User: The target is a bacterial glutaredoxin domain-containing protein: MAAKVEIYGTSFCRHCLAARQLLDARQIDYTEYLIDLMPLERAEMLRRCGRKKVPQILINNLAIGGDEDLMALDATGELDRLLSQS

The starting antibody Fv, numbered sequentially along each chain, is: VH: QVQLVQSGAEVKKPGSSVKVSCKASGGIFSNFIISWVRQAPGQGLEWMGGIDASDGETNYAQKFQGRVTITADESTSTAYMELSSLRSEDTAVYYCARQKLPDEDEKTRSSFKLDIWGQGTTVTVSS VL: QSALTQPASVSASPGQSITISCTGTSSDIGRYNYVSWYQQHPGKAPKLLIFDVSKRPSGVSHRFSGSKSGNTASLTISGLQAEDEADYYCASLSTSGPIVFGTGTKVTVL

Modelled complex:
């Protein structure tokens, strides 16, 4: 099964843009929650990720951090491993 | 009611810089994203970049990355856009426009819109 | 990031309806329901007409309506009036930038 990838972000944030662009470049499907446009998702992000700042990325319900954490996982090949887990 | 009032027209030489101000009256400035949009004569609207007034985070269109600097001063409720290394093709009207972000406690779905615009600032670049 | 594609001009007689298309991609209009439309009279700042695809701000005539299907958003002006003669721009949220504008459409009332 394909991994479940989710991003909490905002419509404006450049770090959120960076996360989206990395995932799009890797052709990874993701669900996006824009907490500036969907305010109830702000509380859900805090509950799931323990953080108030965007972006917050989850892979198979595991909070992996923000865009820099995603880039680090990609650079080491660990992103592919996380995406292959079910 | 929120208004955005911009600084006056500028005439500049190639190679110089221009700094345009955008002063907000009304509303809570820290809830604004201020975008800068330009329009060359006879041309369409082009987004240059913007700033989240709450934390100073900026986002720039790739075309302007390296030449544009956008700042905000919460104490004066004013955003600024500075464009450097001016060329004749930078001759345009420069607008600021606002997107209002919901308050922290707001539970209603917000909207994506530029609902308030400044009057525009004409910048002419000529030798 | 490419501008959203709009027809350069549309014209009709008073009382008719017109529709302005705004075509993007699966990275903007096709992905998000966050499309807005702006009216600009000569020498004036743009004015918001439609947001979130189809919603009208307070004070905007019910003659303006918006919709989208796939990668194309549409603005419809019914009961065309002389004051509707203006330029019209769409805008969308995009994965490649927070705002992408359309190329603009000049509406002429014959």
């Amino acid at each position: 099964m394909a991994a479940k990838v989710e991003i909490y972000g905002t419509s404006f944030c450049r770090h959120c843009l960076a996360a989206r662009q990395l995932l799009d470049a890797r052709q990874i499907d993701y669900t996006e929650y824009l907490i500036d446009l969907m305010p109830l998702e702000r509380a859900e992000m805090l509950r799931r990720c323990g953080r108030k700042k965007v972006p917050q990325i989850l892979i198979n319900n595991l909070a992996i951090g923000g865009d820099e954490d995603l880039m680090a996982l990609d650079a080491t090949g660990e992103l592919d491993r996380l995406l292959s887990q079910s | 009611q929120v208004q955005l009032v911009q600084s006056g027209a500028e005439v500049k030489k190639p190679g110089s810089s221009v700094k345009v101000s955008c002063k907000a009256s009304g509303g809570i400035f820290s809830n604004f994203i201020i975008s800068w949009v330009r329009q060359a004569p006879g041309q369409g609207l082009e987004w240059m970049g913007g700033i989240d007034a709450s934390d100073g985070e900026t986002n720039y269109a790739q075309k302007f990355q390296g030449r544009v600097t956008i700042t905000a001063d919460e104490s004066t409720s004013t955003a600024y856009m500075e464009l450097s290394s001016l060329r004749s093709e930078d001759t345009a009207v420069y607008y600021c426009a606002r997107q209002k972000l919901p308050d922290e406690d707001e539970k209603t779905r917000s909207s994506f819109k530029l609902d308030i615009w400044g009057q525009g600032t004409t910048v002419t670049v000529s030798s | 990031q490419s501008a959203l594609t709009q027809p350069a001009s549309v014209s009709a007689s008073p009382g008719q309806s017109i529709t302005i298309s705004c075509t993007g991609t699966s990275s903007d209009i096709g992905r998000y329901n966050y499309v807005s439309w702006y009216q600009q009279h000569p020498g004036k700042a743009p004015k918001l007409l439609i947001f979130d695809v189809s919603k009208r701000p307070s004070g905007v005539s019910h003659r303006f309506s918006g919709s989208k299907s796939g990668n194309t958003a549409s603005l419809t002006i019914s009961g065309l009036q002389a004051e509707d003669e203006a330029d019209y721009y769409c805008a969308s949220l995009s994965t490649s930038g927070p705002i992408v504008f359309g190329t603009g459409t000049k509406v002429t009332v014959l």

All structures and binding outcomes here come from prediction, not measurement.

Is binding preserved, improved, or reduced following heavy I33P?

Model: Greatly reduced, by prediction. Heavy I33 in CDR-H1 rests against the ring of target F12. With proline, the complex cannot be modelled reliably. Proline may both shrink this hydrophobic contact and distort the backbone. The starting design remains the baseline.

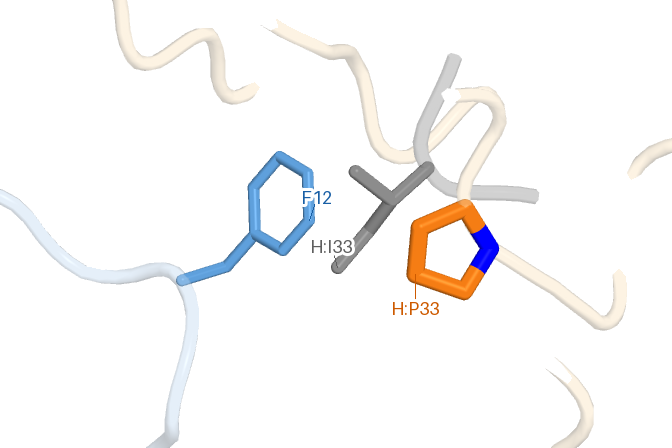
Heavy I33P beside target F12, with the old side chain gray, the new one orange and target residues blue. In every panel, a dashed line is a polar contact in that particular model; only those that persist from model to model count as bonds in the text.

User: Determine whether binding rises after light Y32G.

Model: No, predicted binding falls. Light Y32 in CDR-L1 hydrogen-bonds to target E32 and lies against both it and target L34. Glycine keeps no stable contact, so losing the ring and its hydroxyl probably explains the drop.

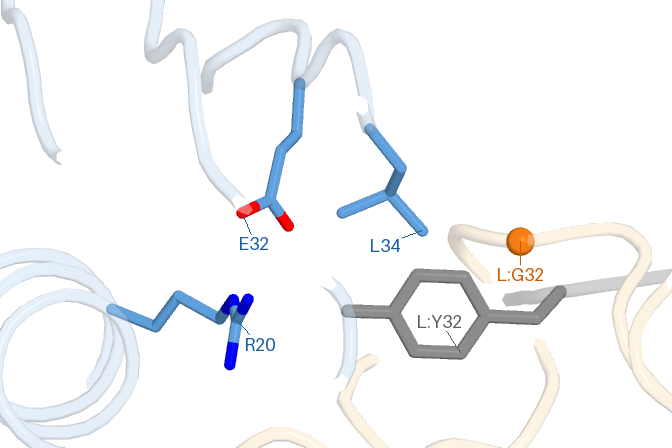
Light Y32G with target R20, E32 and L34.

User: Does heavy D103F + heavy S110R make the antibody less effective at binding?

Model: Yes, it is predicted to be less effective. In CDR-H3, heavy 103 has no lasting target contact as either residue. Heavy R110 keeps the serine's backbone hydrogen bond with target L37 but loses the close fit against it. Arginine may be too long there, though either edit could be responsible.

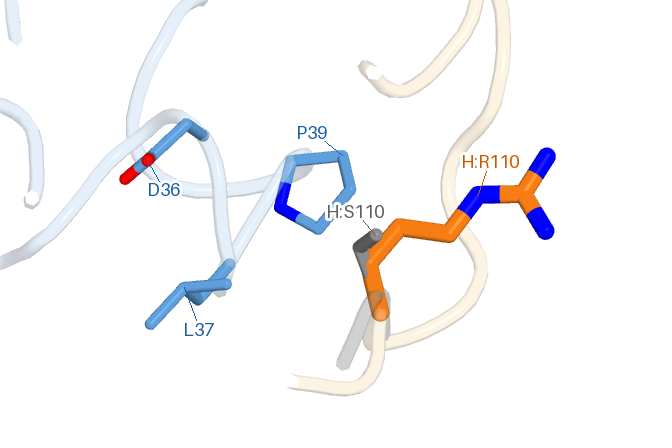
Heavy S110R with target D36, L37 and P39.

User: Is binding preserved, improved, or reduced following light Y34W + light P98Q?

Model: Predicted binding is sharply reduced. Light Y34 in CDR-L1 meets target L37, and light P98 in CDR-L3 meets target F12. The edited antibody finds no dependable placement. Tryptophan could crowd the leucine, or polar glutamine could suit the aromatic ring poorly, but this design cannot separate the two.

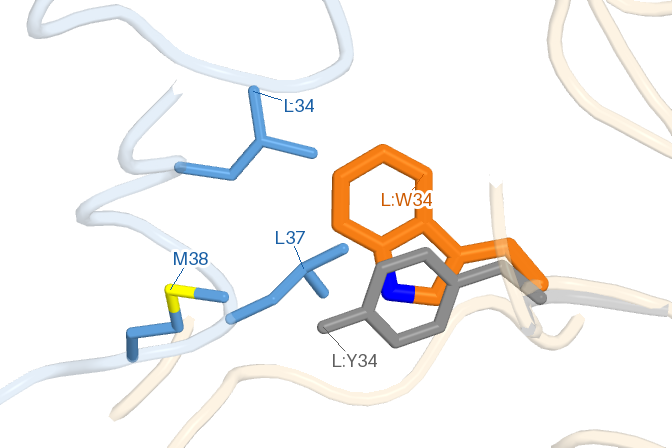
Light Y34W laid onto the earlier design's pose, with target L34, L37 and M38.

User: Does binding rise after heavy E57F?

Model: No, it falls steeply in the prediction. Heavy E57 in CDR-H2 sits against target C13 and hydrogen-bonds to the backbone of target R14. With phenylalanine the binding arrangement is uncertain, perhaps because a bulky ring fits badly beside that polar backbone.

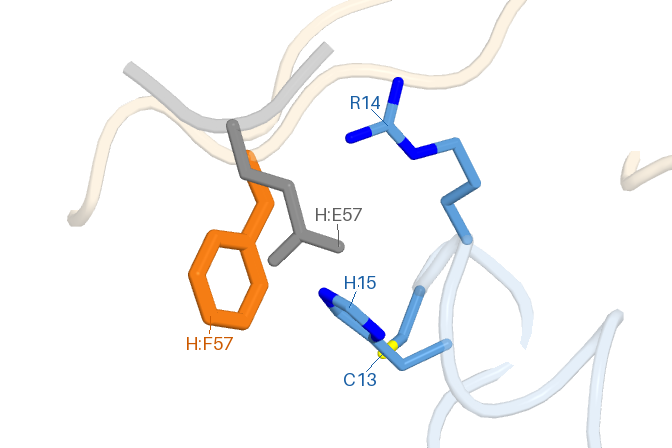
Heavy E57F with target C13, R14 and H15.

User: Does light Y34S render the antibody less effective?

Model: No, it is expected to bind about equally well. Serine gives up the tyrosine's contact with target L37 and makes no stable replacement, suggesting that this contact is dispensable. With no gain, the edit is not carried forward.

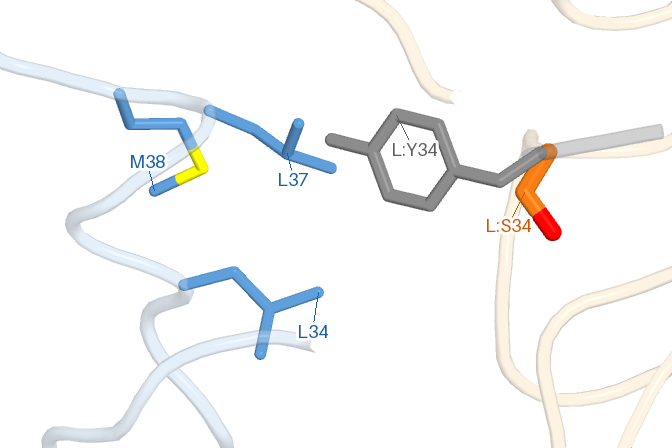
Light Y34S with target L34, L37 and M38.

User: Is binding preserved, improved, or reduced with heavy I33Y?

Model: Reduced, as modelled. Tyrosine still lies against target F12, but contacts shift in CDR-H3: heavy R109 settles against target P39, while heavy S110 loses its fit against target L37. The larger ring may nudge the antibody into a less favorable position.

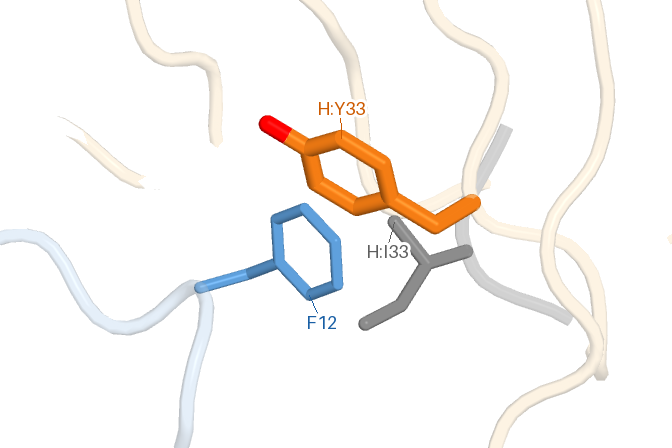
Heavy I33Y with target F12.

User: Determine whether binding rises after heavy I33A + light Y34S.

Model: No, computed binding falls a long way. The side chains meeting target F12 and L37 both shrink, and no reliable complex emerges. Since light Y34S alone is tolerated, the likely cause is heavy I33A, whose methyl group may be too small to cover target F12. A combined effect remains possible.

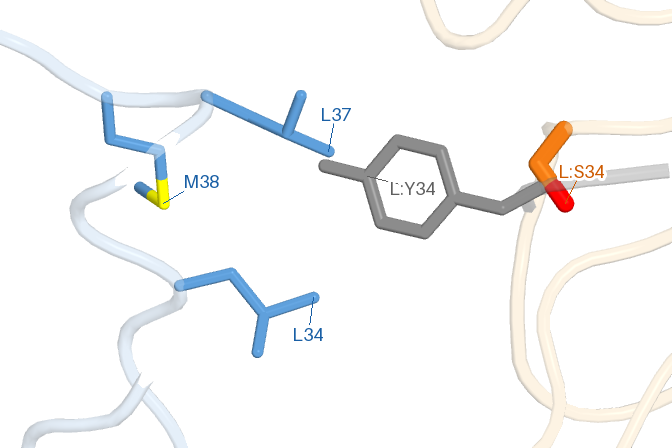
Light Y34S with target L34, L37 and M38.

User: Does heavy T58V + heavy E106R make binding less effective?

Model: No, it is predicted to be about as effective. Heavy T58 in CDR-H2 hydrogen-bonds through its backbone to target R14, whereas valine only grazes target F12 and R14. Heavy 106 in CDR-H3 brushes target P39 with either charge. Both changes appear tolerated together, and the baseline stays.

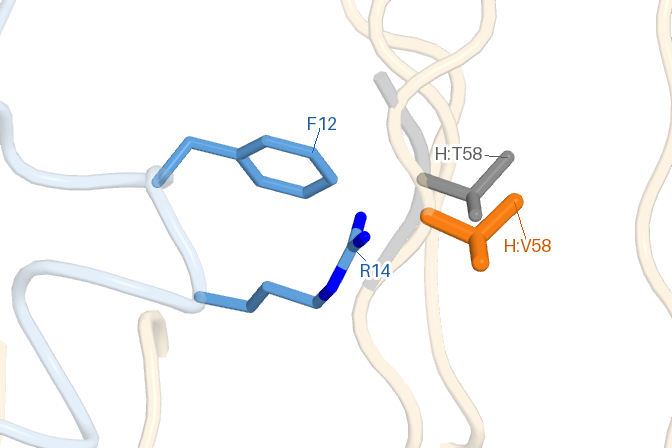
Heavy T58V with target F12 and R14.

User: Is binding preserved, improved, or reduced following heavy I51F?

Model: Preserved, according to the prediction. This CDR-H2 position only skims target F12 as either residue, so the added ring seems to offer no useful surface. Heavy N59 stops resting against target R14, at no evident cost.

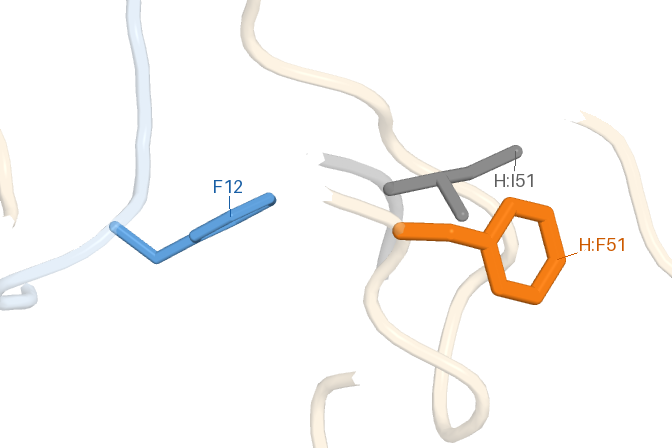
Heavy I51F with target F12.

User: Does binding rise after heavy E57S + heavy L101I?

Model: No, predicted binding stays flat. Serine loses the glutamate's contact with target C13 and its hydrogen bond, only brushing target F12 and R14. Heavy 101 in CDR-H3 stays at the fringe of target D36, and heavy R109 gains contact with target P39. That gain may compensate, but the result suggests heavy E57F suffers more from bulk than from losing glutamate.

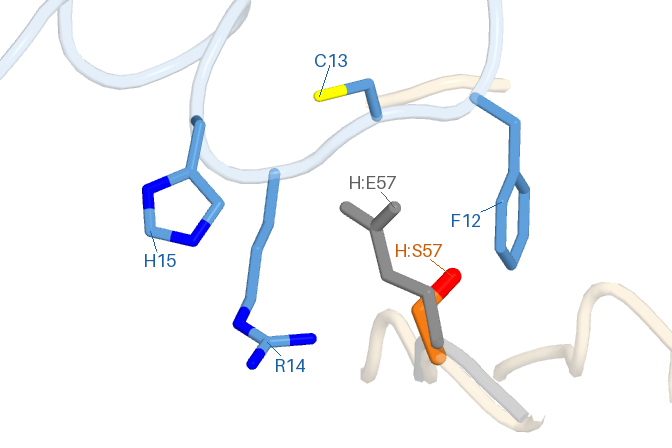
Heavy E57S with target F12, C13, R14 and H15.

User: Does heavy K107Q render the antibody less effective?

Model: No, modelled binding is about equal. In CDR-H3, glutamine lies against target L40, which the lysine hardly reaches. The closer contact brings no clear benefit, so the starting design is still the baseline.

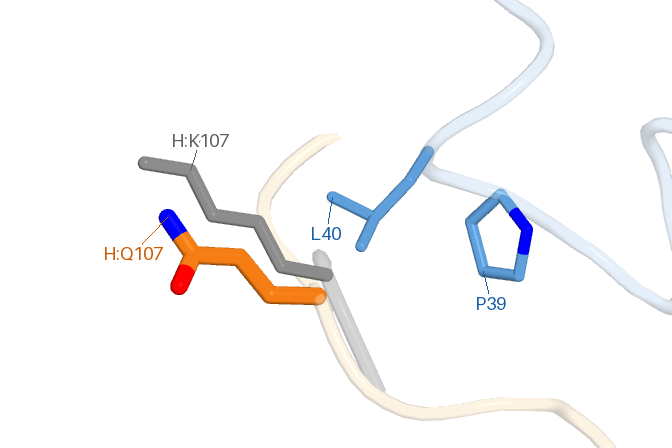
Heavy K107Q with target P39 and L40.

User: Is binding preserved, improved, or reduced following heavy L101N + light Y32F?

Model: Reduced, by prediction. Light F32 keeps its ring against target L34 but, lacking the hydroxyl, loses the hydrogen bond and close contact with target E32. Heavy N101 loses a faint contact with target D36, and heavy N59 no longer leans on target R14. Together with light Y32G, this points toward the tyrosine's hydrogen bond, though the heavy edit may contribute.

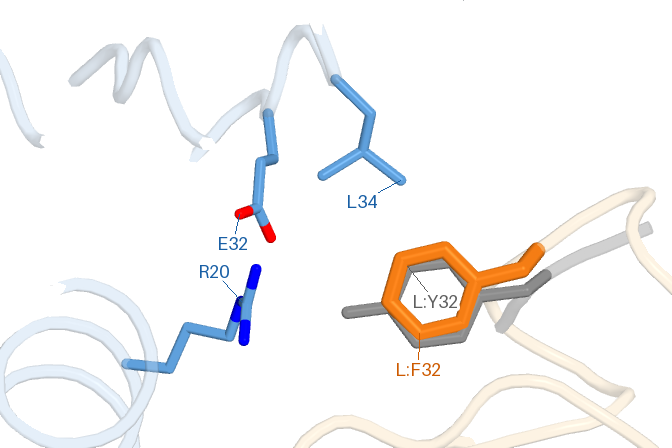
Light Y32F with target R20, E32 and L34.

User: Determine whether binding rises after light G97T.

Model: Yes, it is predicted to rise. Light 97 in CDR-L3 only grazes target L17 before and after, so the contacts do not explain the gain. Replacing flexible glycine may steady the loop next to light P98. This design becomes the baseline.

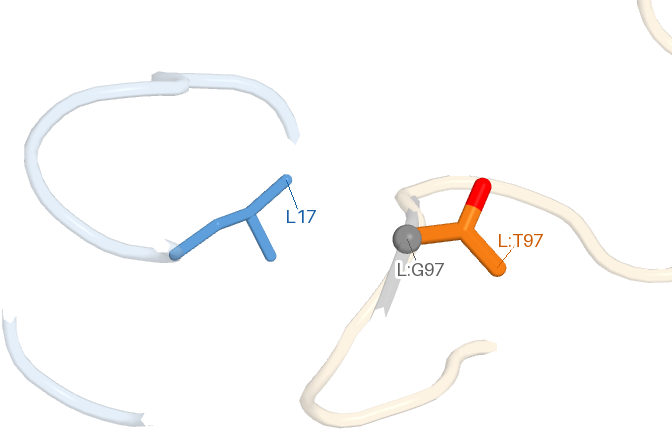
Light G97T with target L17.

User: Does heavy L101S + light T97S make that baseline less effective?

Model: No, expected binding is much the same. Light S97 brushes target L17 as threonine does, heavy S101 loses a marginal contact with target D36, and heavy S110 no longer nestles against target L37. Serine may steady CDR-L3 much as threonine would. The baseline keeps light T97.

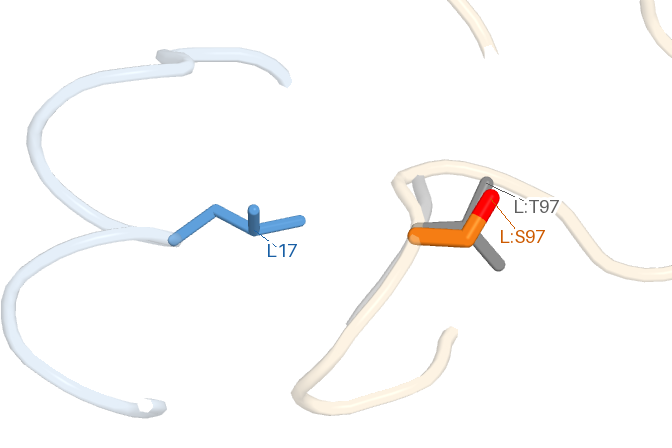
Light T97S with target L17.

User: Is binding preserved, improved, or reduced following heavy I33E + heavy P102G?

Model: Greatly reduced, as computed. Heavy E33 still meets target F12, but puts a charge against a hydrophobic ring. In CDR-H3, glycine loses the proline's glancing contact with target D36, and heavy S110 loses its fit against target L37. A buried charge, a looser loop or both could be responsible.

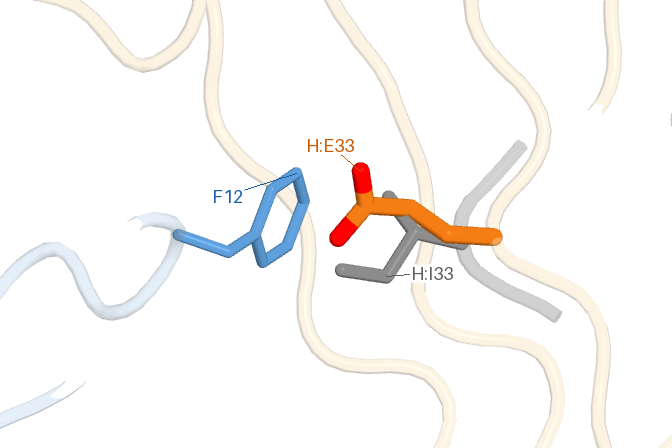
Heavy I33E with target F12.

User: Does binding rise after heavy G50W?

Model: No, predicted binding falls sharply. Heavy G50 in CDR-H2 lies just within reach of target F12, and with tryptophan there is no trustworthy model of the complex. There is probably no room for so large a side chain.

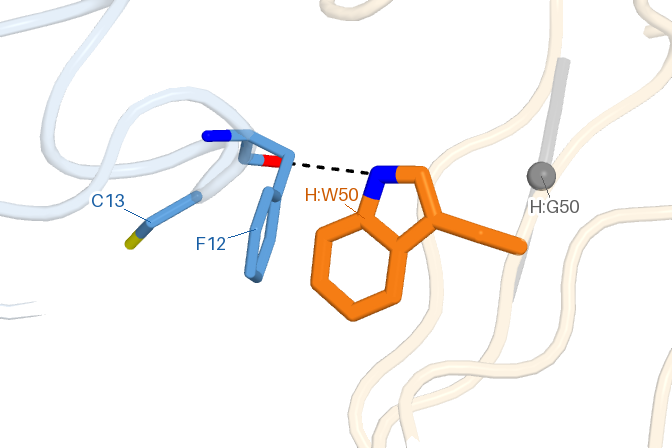
Heavy G50W with target F12 and C13.

User: Does heavy Q99R + light T95S render the antibody less effective?

Model: No, it is predicted to bind more effectively. Heavy Q99 in CDR-H3 only skims target S11 and L37, whereas arginine hydrogen-bonds to target S11 and forms a salt bridge with target D36. In CDR-L3, light T95 rests against target R20, while serine just brushes target L17, R20, Q21 and D24. Light R31 moves its salt bridge from target E32 to target D24, and heavy S110 loses its close contact with target L37.

A long, positive side chain reaching an aspartate is a plausible source of the gain, but neither edit appears alone. Both enter the baseline.

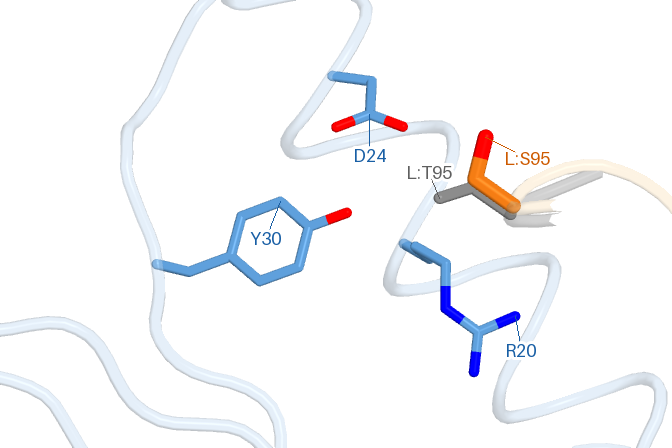
Light T95S with target R20, D24 and Y30.

User: Which design is best overall?

Model: The one carrying heavy Q99R + light T95S + light G97T, which has a confidently modelled interface and is predicted to bind far better than the start.

Its sequence is: VH: QVQLVQSGAEVKKPGSSVKVSCKASGGIFSNFIISWVRQAPGQGLEWMGGIDASDGETNYAQKFQGRVTITADESTSTAYMELSSLRSEDTAVYYCARRKLPDEDEKTRSSFKLDIWGQGTTVTVSS VL: QSALTQPASVSASPGQSITISCTGTSSDIGRYNYVSWYQQHPGKAPKLLIFDVSKRPSGVSHRFSGSKSGNTASLTISGLQAEDEADYYCASLSSSTPIVFGTGTKVTVL

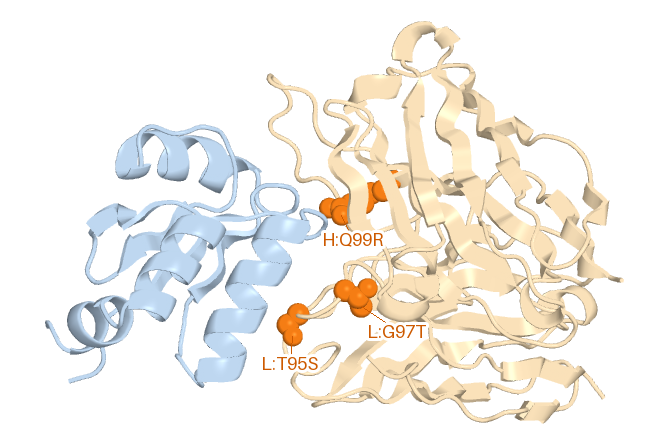
The whole final complex, with the target pale blue, the binder pale orange and side chains that differ from the start as orange spheres.

User: What does this target want from a binder?

Model: The predictions favor a snug pocket around target F12, formed by heavy I33, D52 and N59 with light P98. Heavy 33 does best as a medium-sized aliphatic residue, and heavy 50 appears to need to stay small.

Around that pocket, they favor matched polar partners: light Y32 with its hydroxyl on target E32 and its ring on target L34, light R31 against target D24, and heavy R99 reaching target S11 and D36, accompanied by light S95. Heavy E57 forms a salt bridge with target R14 in the final model, although serine seems tolerated there. At light 97, threonine is favored over glycine, and serine may serve too.

Light 34 tolerates serine, and heavy 51, 58, 106 and 107 accept the edits tried without benefit. The predictions argue against proline, alanine, glutamate or tyrosine at heavy 33, bulky rings at heavy 50 or 57, and giving up the tyrosine at light 32.